Engineer: The target is a bacterial YCII-related domain-containing protein: MSICIDFFYFMKNDPDKIREVVPAHIAYWKNNNFEKYIGGPFADRSGGLISFEAMGLADATAIIEKDPFIVHGLIAEKWIKEWMPEK

The starting nanobody, numbered sequentially along its chain, is: QVQLVESGGGMVQPGGSLRLSCAASGFTFKDYHFSWVRRAPGKGPEWVSVISRKLSITSYADSVEGRFTISRDNAKNTLYLQMNSLKPEDTALYYCARLKIDFNRAEIDYWGQGTQVTVSS

Computed backbone of the complex, before any changes:
């Protein structure tokens, strides 16, 4: 029924605007209680990874497109993939 | 020294309006981002709205989008939340929260004692 999604992204070089939008980005993901959510920045701060469960790729894409980083045009590159983790 | 004092809560009927205020002192208000956070009975905290320091970028929880408006007056060191079309599910203790930005992370570093909003017939 649900699928595991990886949203892997890199930020544009716009640190002032990123700093302005970060609160909205964090609030968006914290408020929605997405199933099995794990997210955070890469250690070098170039981007981040967000993993969560969704009802399908179209559902996941709609969720991701509401991310304030995307809404404010701050993502340079992104990938959205269904992931089938193994033990 | 950092103080955030919320006011403007109260009892109101469904469909009513309230305007919350948060008076800030002990720091340079204009240099900070802020959030309104609410805690309804039996629920965890919800980040109702956020506002950035420079670009006045705002964001809202889906549950309040189109009904609530966050604003700030840097000259008065005051944060506001205009709440329209109130519903019983908006009943909660509302907190003003100051945000600390660490790279692409944000945390609440100070908040007030809250102001109660109760929406009932």
């Amino acid at each position: 029924m649900s699928i595991c999604i990886d949203f892997f992204y890199f930020m544009k070089n716009d640190p002032d605007k990123i700093r302005e939008v970060v609160p909205a980005h964090i609030a968006y993901w914290k408020n929605n209680n997405f199933e099995k959510y794990i997210g955070g920045p890469f250690a070098d701060r170039s981007g981040g990874l967000i993993s969560f469960e969704a009802m399908g790729l179209a559902d996941a894409t709609a969720i991701i497109e509401k991310d304030p980083f995307i809404v404010h045009g701050l993502i340079a590159e992104k990938w959205i993939k269904e992931w089938m983790p193994e033990k | 020294q950092v103080q955030l004092v919320e006011s403007g809560g109260g009892m109101v009927q469904p469909g009513g309006s309230l305007r919350l205020s948060c008076a800030a002192s002990g720091f340079t208000f204009k240099d900070y981002h802020f959030s309104w956070v609410r805690r309804a009975p039996g629920k965890g905290p919800e980040w109702v709205s956020v506002i950035s320091r420079k670009l006045s970028i705002t964001s809202y929880a889906d549950s309040v989008e189109g009904r609530f408006t966050i604003s700030r007056d840097n000259a008065k060191n005051t944060l506001y939340l205009q709440m329209n079309s109130l519903k019983p599910e908006d009943t909660a203790l509302y907190y003003c929260a100051r945000l600390k930005i660490d790279f692409n992370r944000a945390e609440i570093d100070y908040w007030g004692q809250g102001t109660q909003v109760t929406v009932s017939s």

Analyst: All structures here are computed, so every binding effect is a prediction rather than a measurement.

Engineer: Does I101W raise, lower or preserve binding?

Analyst: It preserves predicted binding. In the binder's CDR3, Ile101 lies against target Arg19, Val22 and Pro23. Tryptophan touches only Arg19, so its bulk seems to add nothing. The starting sequence remains the working design.

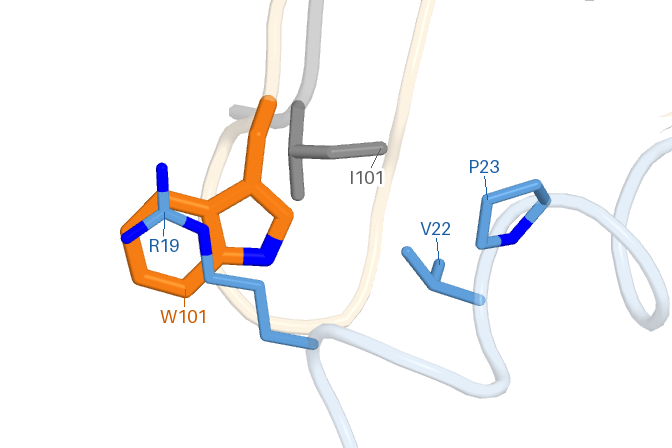
I101W beside target Arg19, Val22 and Pro23, with the old side chain gray, the new one orange and target residues blue. Each close-up shows one of several predicted models, with close polar atoms joined by dashes; some don't hold up in repeat predictions, and the text doesn't count them.

Engineer: H33K with R53Y: good idea or bad idea?

Analyst: Bad idea; predicted binding drops sharply. Binder His33, in CDR1, touches target Glu20 and Pro23 and hydrogen-bonds to Arg19's backbone, while the backbone of CDR2's Arg53 bonds to Glu20. The variant has no reliable modeled placement, and neither substitution can be blamed alone.

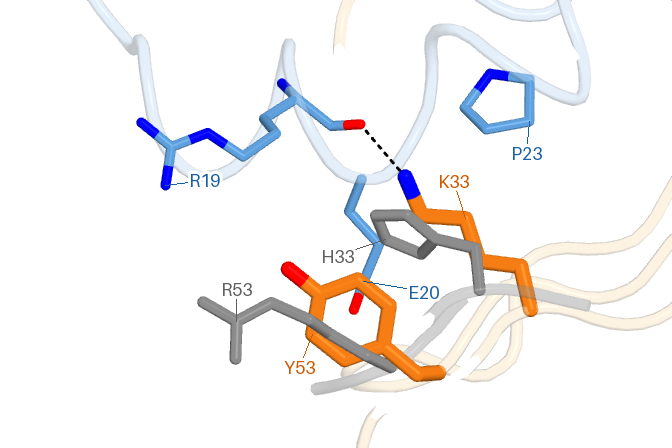
H33K and R53Y near target Arg19, Glu20 and Pro23.

Engineer: How would you describe the impact of V50I?

Analyst: Strongly negative, the prediction suggests. Val50 in CDR2 rests on the target's helical Pro23 and Ala24. With isoleucine, no convincing complex emerges, perhaps because this spot lacks room for another carbon.

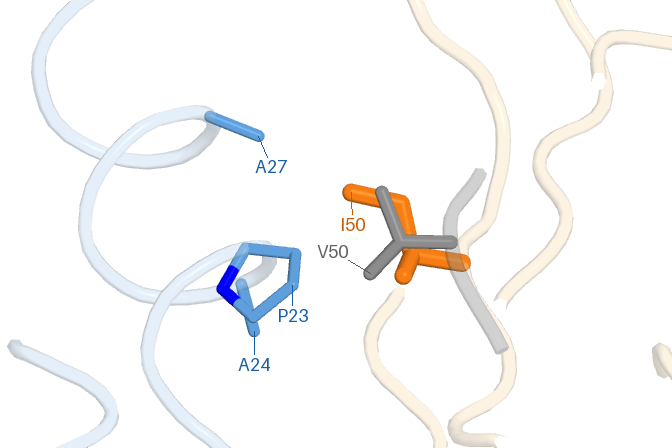
V50I near target Pro23, Ala24 and Ala27.

Engineer: True or false: with H33F, the nanobody no longer binds as well as the working design.

Analyst: True, it is predicted to bind less well. Phenylalanine cannot make histidine's hydrogen bond to the target's Arg19 backbone, but the variant's placement is uncertain, leaving the cause open.

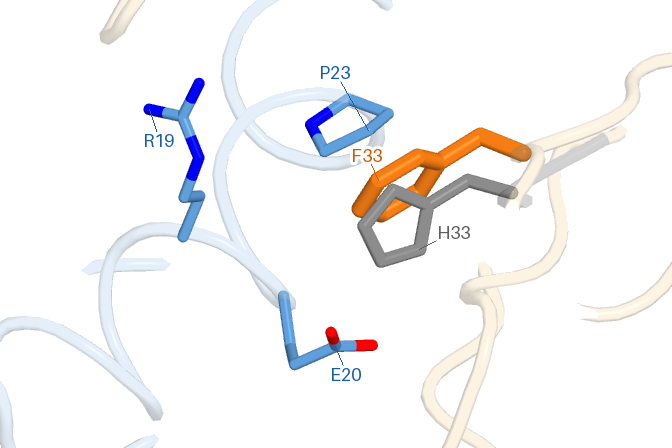
H33F near target Arg19, Glu20 and Pro23.

Engineer: Estimate whether S52T with L55G improves, impairs or maintains binding.

Analyst: It is expected to impair it severely. In CDR2, Ser52 and the Leu55 backbone both hydrogen-bond to target Glu20. The variant cannot be placed confidently; added branching, glycine's flexibility or both may unsettle this loop.

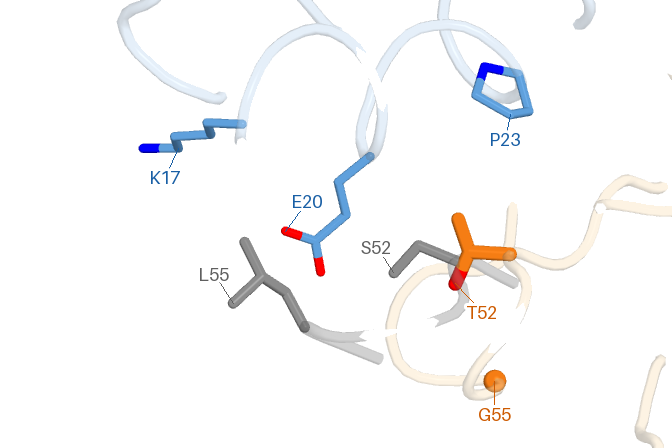
S52T and L55G near target Lys17, Glu20 and Pro23.

Engineer: Does the F103H variant bind less well than the working design?

Analyst: No, about as well in the prediction. Either ring at this CDR3 position leans on target Arg45, suggesting that both offer a suitable flat surface. The binder keeps Phe103.

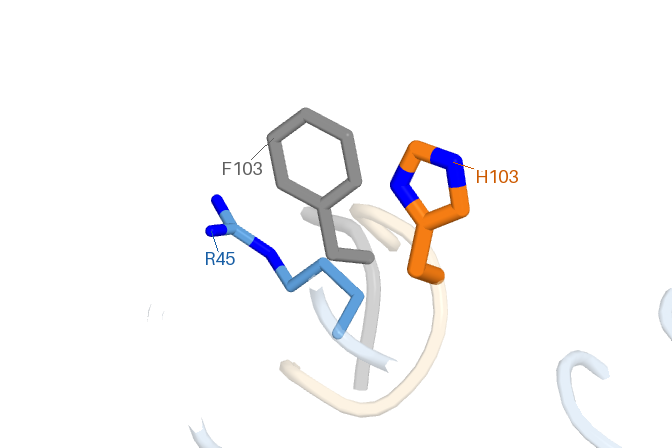
F103H beside target Arg45.

Engineer: Indicate whether N104Q raises, lowers or preserves binding.

Analyst: It raises predicted binding. Asn104 in CDR3 touches only target Pro41. Glutamine keeps that contact, reaches target Phe69, and hydrogen-bonds to Tyr9 and the Gly47 backbone. Its extra carbon probably brings the amide within reach of these partners. N104Q joins the working design.

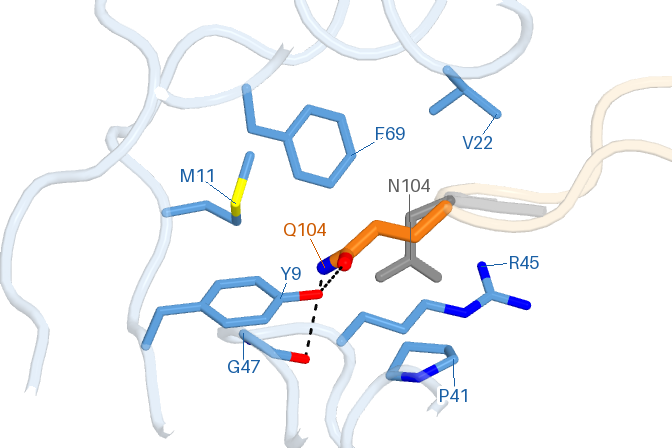
N104Q among target Tyr9, Pro41, Gly47 and Phe69.

Engineer: Is F103W with A106Y a good idea or a bad one?

Analyst: A bad one; modeled binding falls steeply. These CDR3 positions still touch target Arg45 and Ile26, respectively, but the losses elsewhere include binder Asp102's salt bridge to Arg45. The larger rings together may displace the loop.

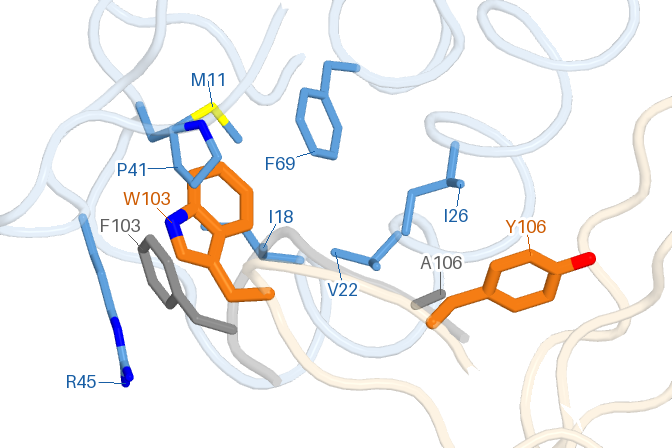
F103W and A106Y near target Ile26, Pro41 and Arg45.

Engineer: What is the impact of A106M?

Analyst: Negative, by prediction. Methionine keeps alanine's contact with target Ile26 and adds Pro23, but the binder's framework Trp47 loses target Ile26 and Lys30. A larger side chain here may crowd its neighbors.

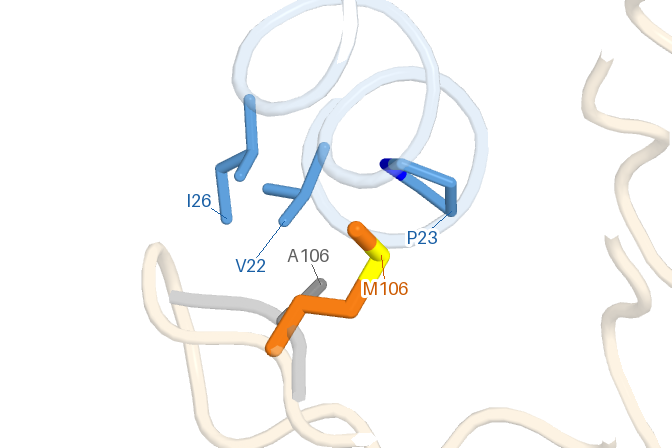
A106M near target Val22, Pro23 and Ile26.

Engineer: True or false: I57T with I101F weakens binding.

Analyst: True, and the predicted loss is large. Binder Ile57, in CDR2, touches target Glu20 and His72, while binder Ile101 covers Arg19, Val22 and Pro23. Replacing both leaves no dependable bound structure, so their effects cannot be separated.

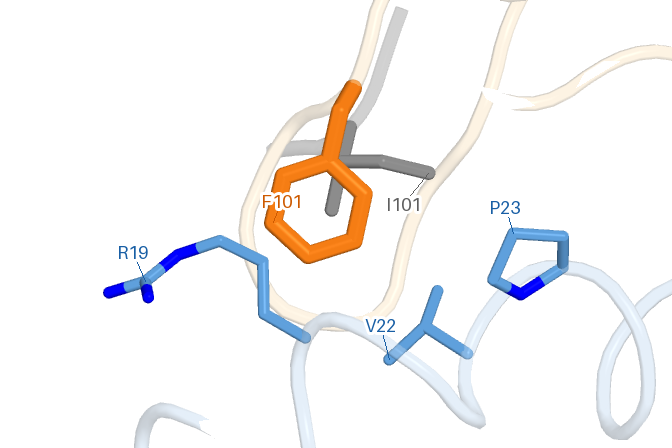
I101F near target Arg19, Val22 and Pro23.

Engineer: Would you expect S52G to improve, impair or maintain binding?

Analyst: I expect it to impair binding. Glycine loses serine's hydrogen bond to target Glu20 and hardly reaches that residue. Hydrogen bonds gained elsewhere apparently do not replace a hydroxyl facing the carboxylate.

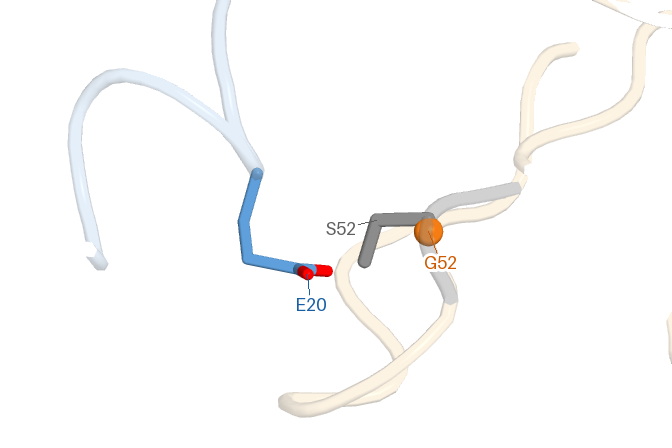
S52G beside target Glu20.

Engineer: Does the I101V variant bind less well?

Analyst: No, predicted binding is about equal. Valine retains isoleucine's contacts with target Arg19, Val22 and Pro23, so the extra carbon seems dispensable. The working design keeps Ile101.

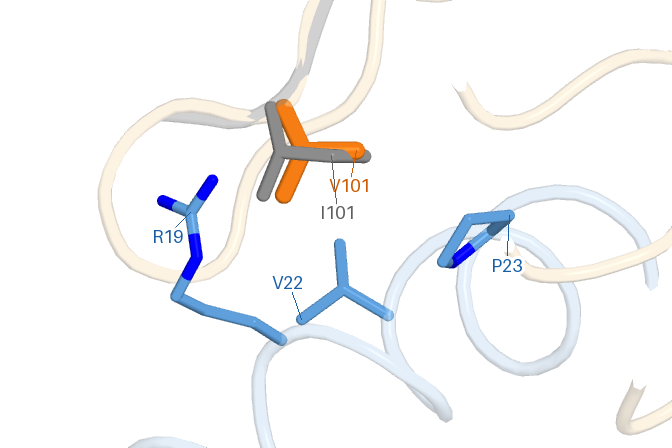
I101V near target Arg19, Val22 and Pro23.

Engineer: Does S59F raise, lower or preserve binding?

Analyst: It raises computed binding. Ser59 in CDR2 touches only target Ala24, whereas phenylalanine also spans Ala27, Tyr28 and Pro68. The ring probably buries a largely nonpolar patch that serine leaves uncovered. S59F is carried forward.

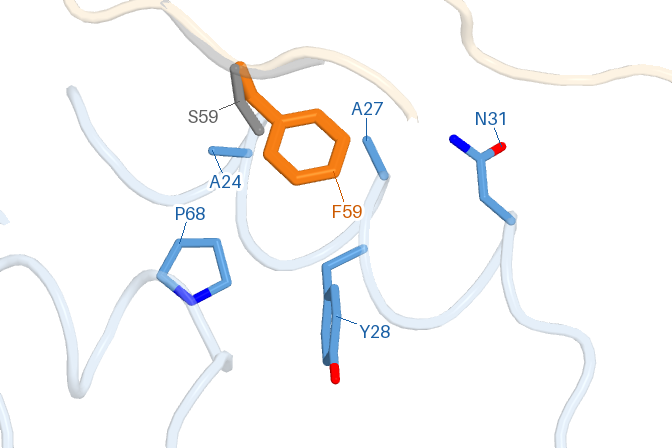
S59F among target Ala24, Ala27, Tyr28 and Pro68.

Engineer: Q104N: good idea or bad idea?

Analyst: Bad idea; predicted binding drops. In the current working design, binder Gln104 hydrogen-bonds to the target's Arg45 backbone. Asparagine keeps only the Pro41 contact, again suggesting that it is too short.

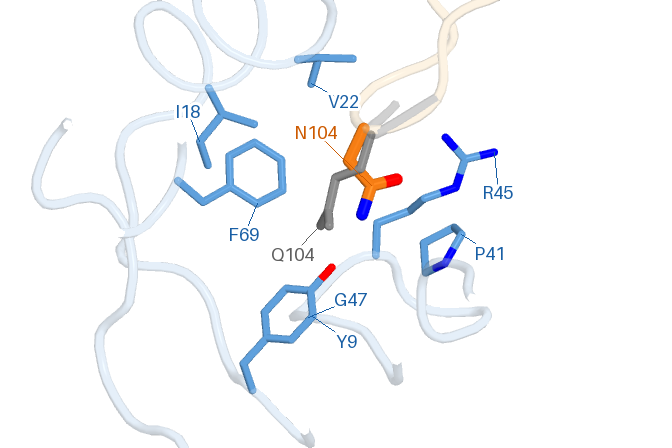
Q104N near target Pro41, Arg45 and Gly47.

Engineer: How would you describe the impact of F59M with F103V?

Analyst: Very negative, according to the prediction. Methionine touches the same target patch as phenylalanine, and valine still meets Arg45, even adding a backbone hydrogen bond. Binder Trp47 loses target Lys30, and binder Ala106 loses Ile26. Removing both rings may loosen the fit, but the contacts don't fully explain the drop.

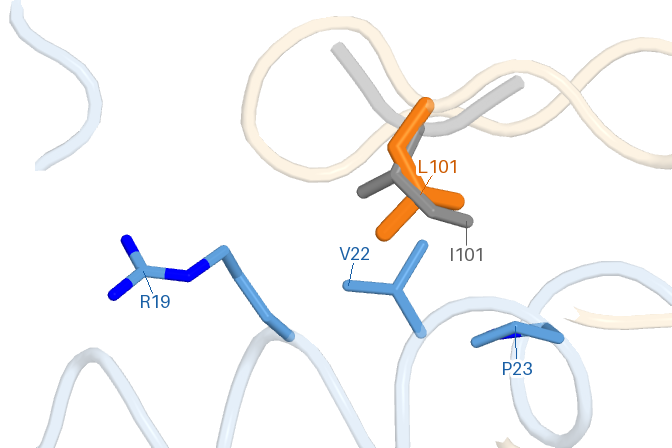
I101L near target Arg19, Val22 and Pro23.

Engineer: And I101L on its own, which comes just before that pair in the series: true or false that it weakens binding?

Analyst: False; predicted binding holds steady. Binder Ile101 here touches target Val22 and Pro23, and leucine trades Val22 for Arg19. The position seems tolerant of different hydrophobic shapes. Neither this substitution nor the F59M and F103V pair is kept.

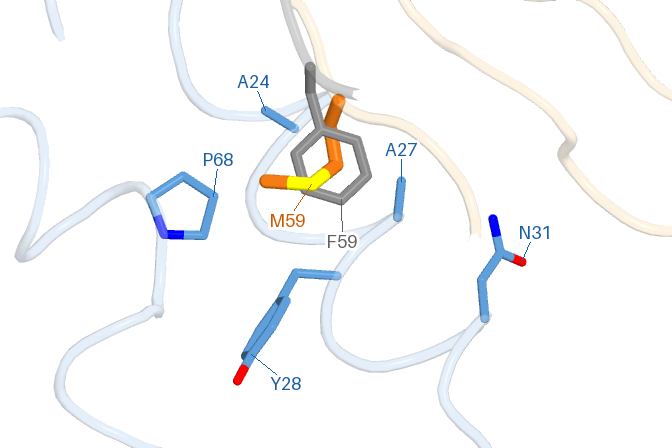
F59M among target Ala24, Ala27, Tyr28 and Pro68.

Engineer: Estimate whether H33W improves, impairs or maintains binding.

Analyst: It is expected to impair it. Tryptophan keeps histidine's contacts with target Glu20 and Pro23 and bonds to the Arg19 and Glu20 backbones. However, binder Ser52 and Leu55 lose their hydrogen bonds to Glu20. The large ring may disturb CDR2's grip, even though binder Arg53 gains a salt bridge there.

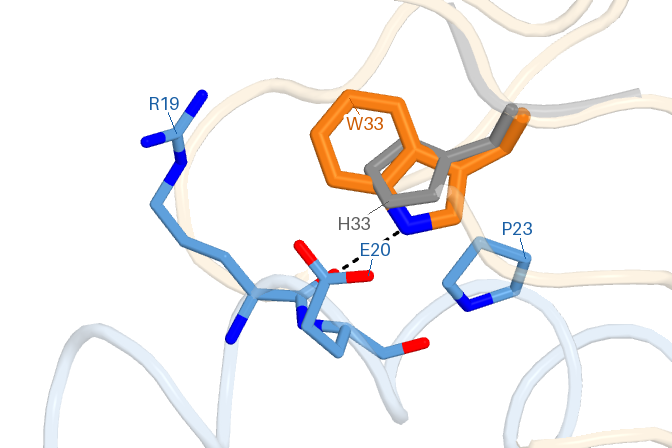
H33W near target Arg19, Glu20 and Pro23.

Engineer: Does the Q104L variant bind less well than the working design?

Analyst: No, about as well in the model. Leucine gives up the hydrogen bond to target Arg45 but lies against Pro41 and Gly47. Nonpolar packing can apparently stand in for the amide's bonding. The binder retains Gln104.

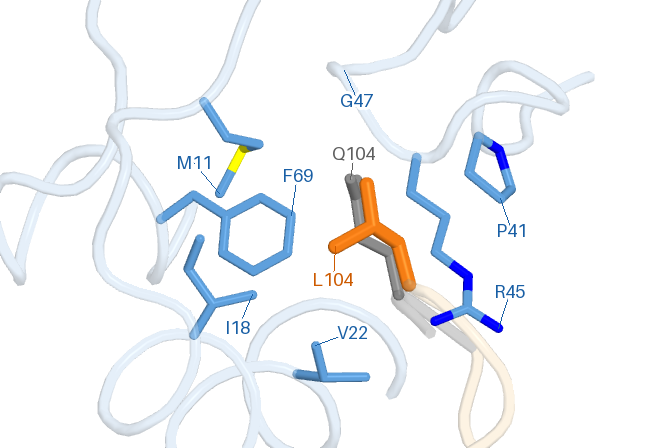
Q104L near target Pro41, Arg45 and Gly47.

Engineer: Indicate whether H33S with R53S raises, lowers or preserves binding.

Analyst: It raises predicted binding. Binder Ser33 only grazes target Pro23, giving up histidine's packing, while binder Ser53 hydrogen-bonds to target Glu20, which arginine scarcely reached. Binder Ile57 also regains Glu20. Smaller side chains may let CDR2 settle around the glutamate, though neither substitution can be credited alone. Both are kept.

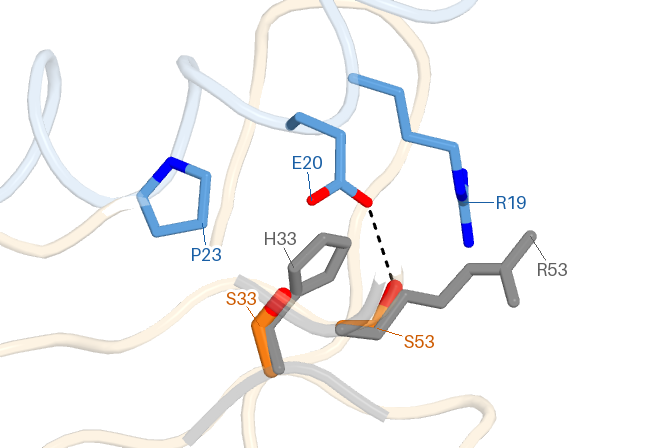
H33S and R53S near target Arg19, Glu20 and Pro23.

Engineer: Which design is best overall?

Analyst: The one carrying H33S, R53S, S59F and N104Q, predicted to bind far better than the start, with a confidently modeled interface: QVQLVESGGGMVQPGGSLRLSCAASGFTFKDYSFSWVRRAPGKGPEWVSVISSKLSITFYADSVEGRFTISRDNAKNTLYLQMNSLKPEDTALYYCARLKIDFQRAEIDYWGQGTQVTVSS

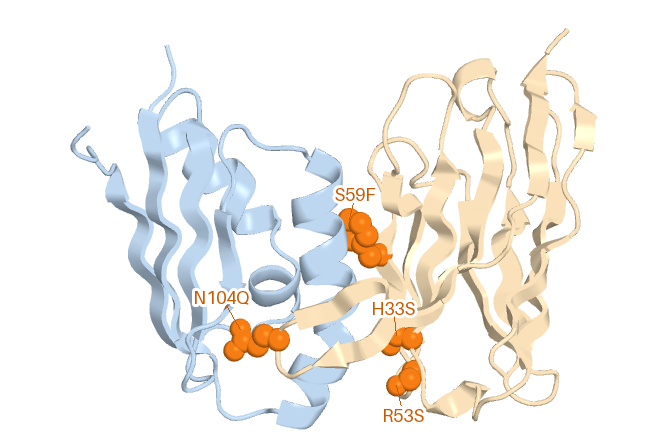
The final complex, with the target pale blue, the binder pale orange and side chains that differ from the start as orange spheres.

Engineer: What does this target want from a binder?

Analyst: The predictions favor surrounding target Glu20 with hydrogen bonds from CDR2, through Ser52, Ser53 and the backbones of Lys54 and Leu55, with a small serine nearby at binder position 33. Along the target's helix they favor fitted hydrophobic side chains: binder Val50 on Pro23 and Ala24, binder Phe59 across Ala24, Ala27 and Tyr28, and binder Trp47 and Ala106 at Ile26.

In CDR3, position 104 does better with glutamine or leucine than with asparagine beside target Pro41. Position 103 accepts phenylalanine or histidine against target Arg45, and 101 tolerates isoleucine, valine, leucine or tryptophan.

They disfavor removing the binder's Ser52 hydroxyl, enlarging Val50 or Ala106, and placing bigger rings at 33. Added contacts appear to help little when they cost neighboring residues their fit.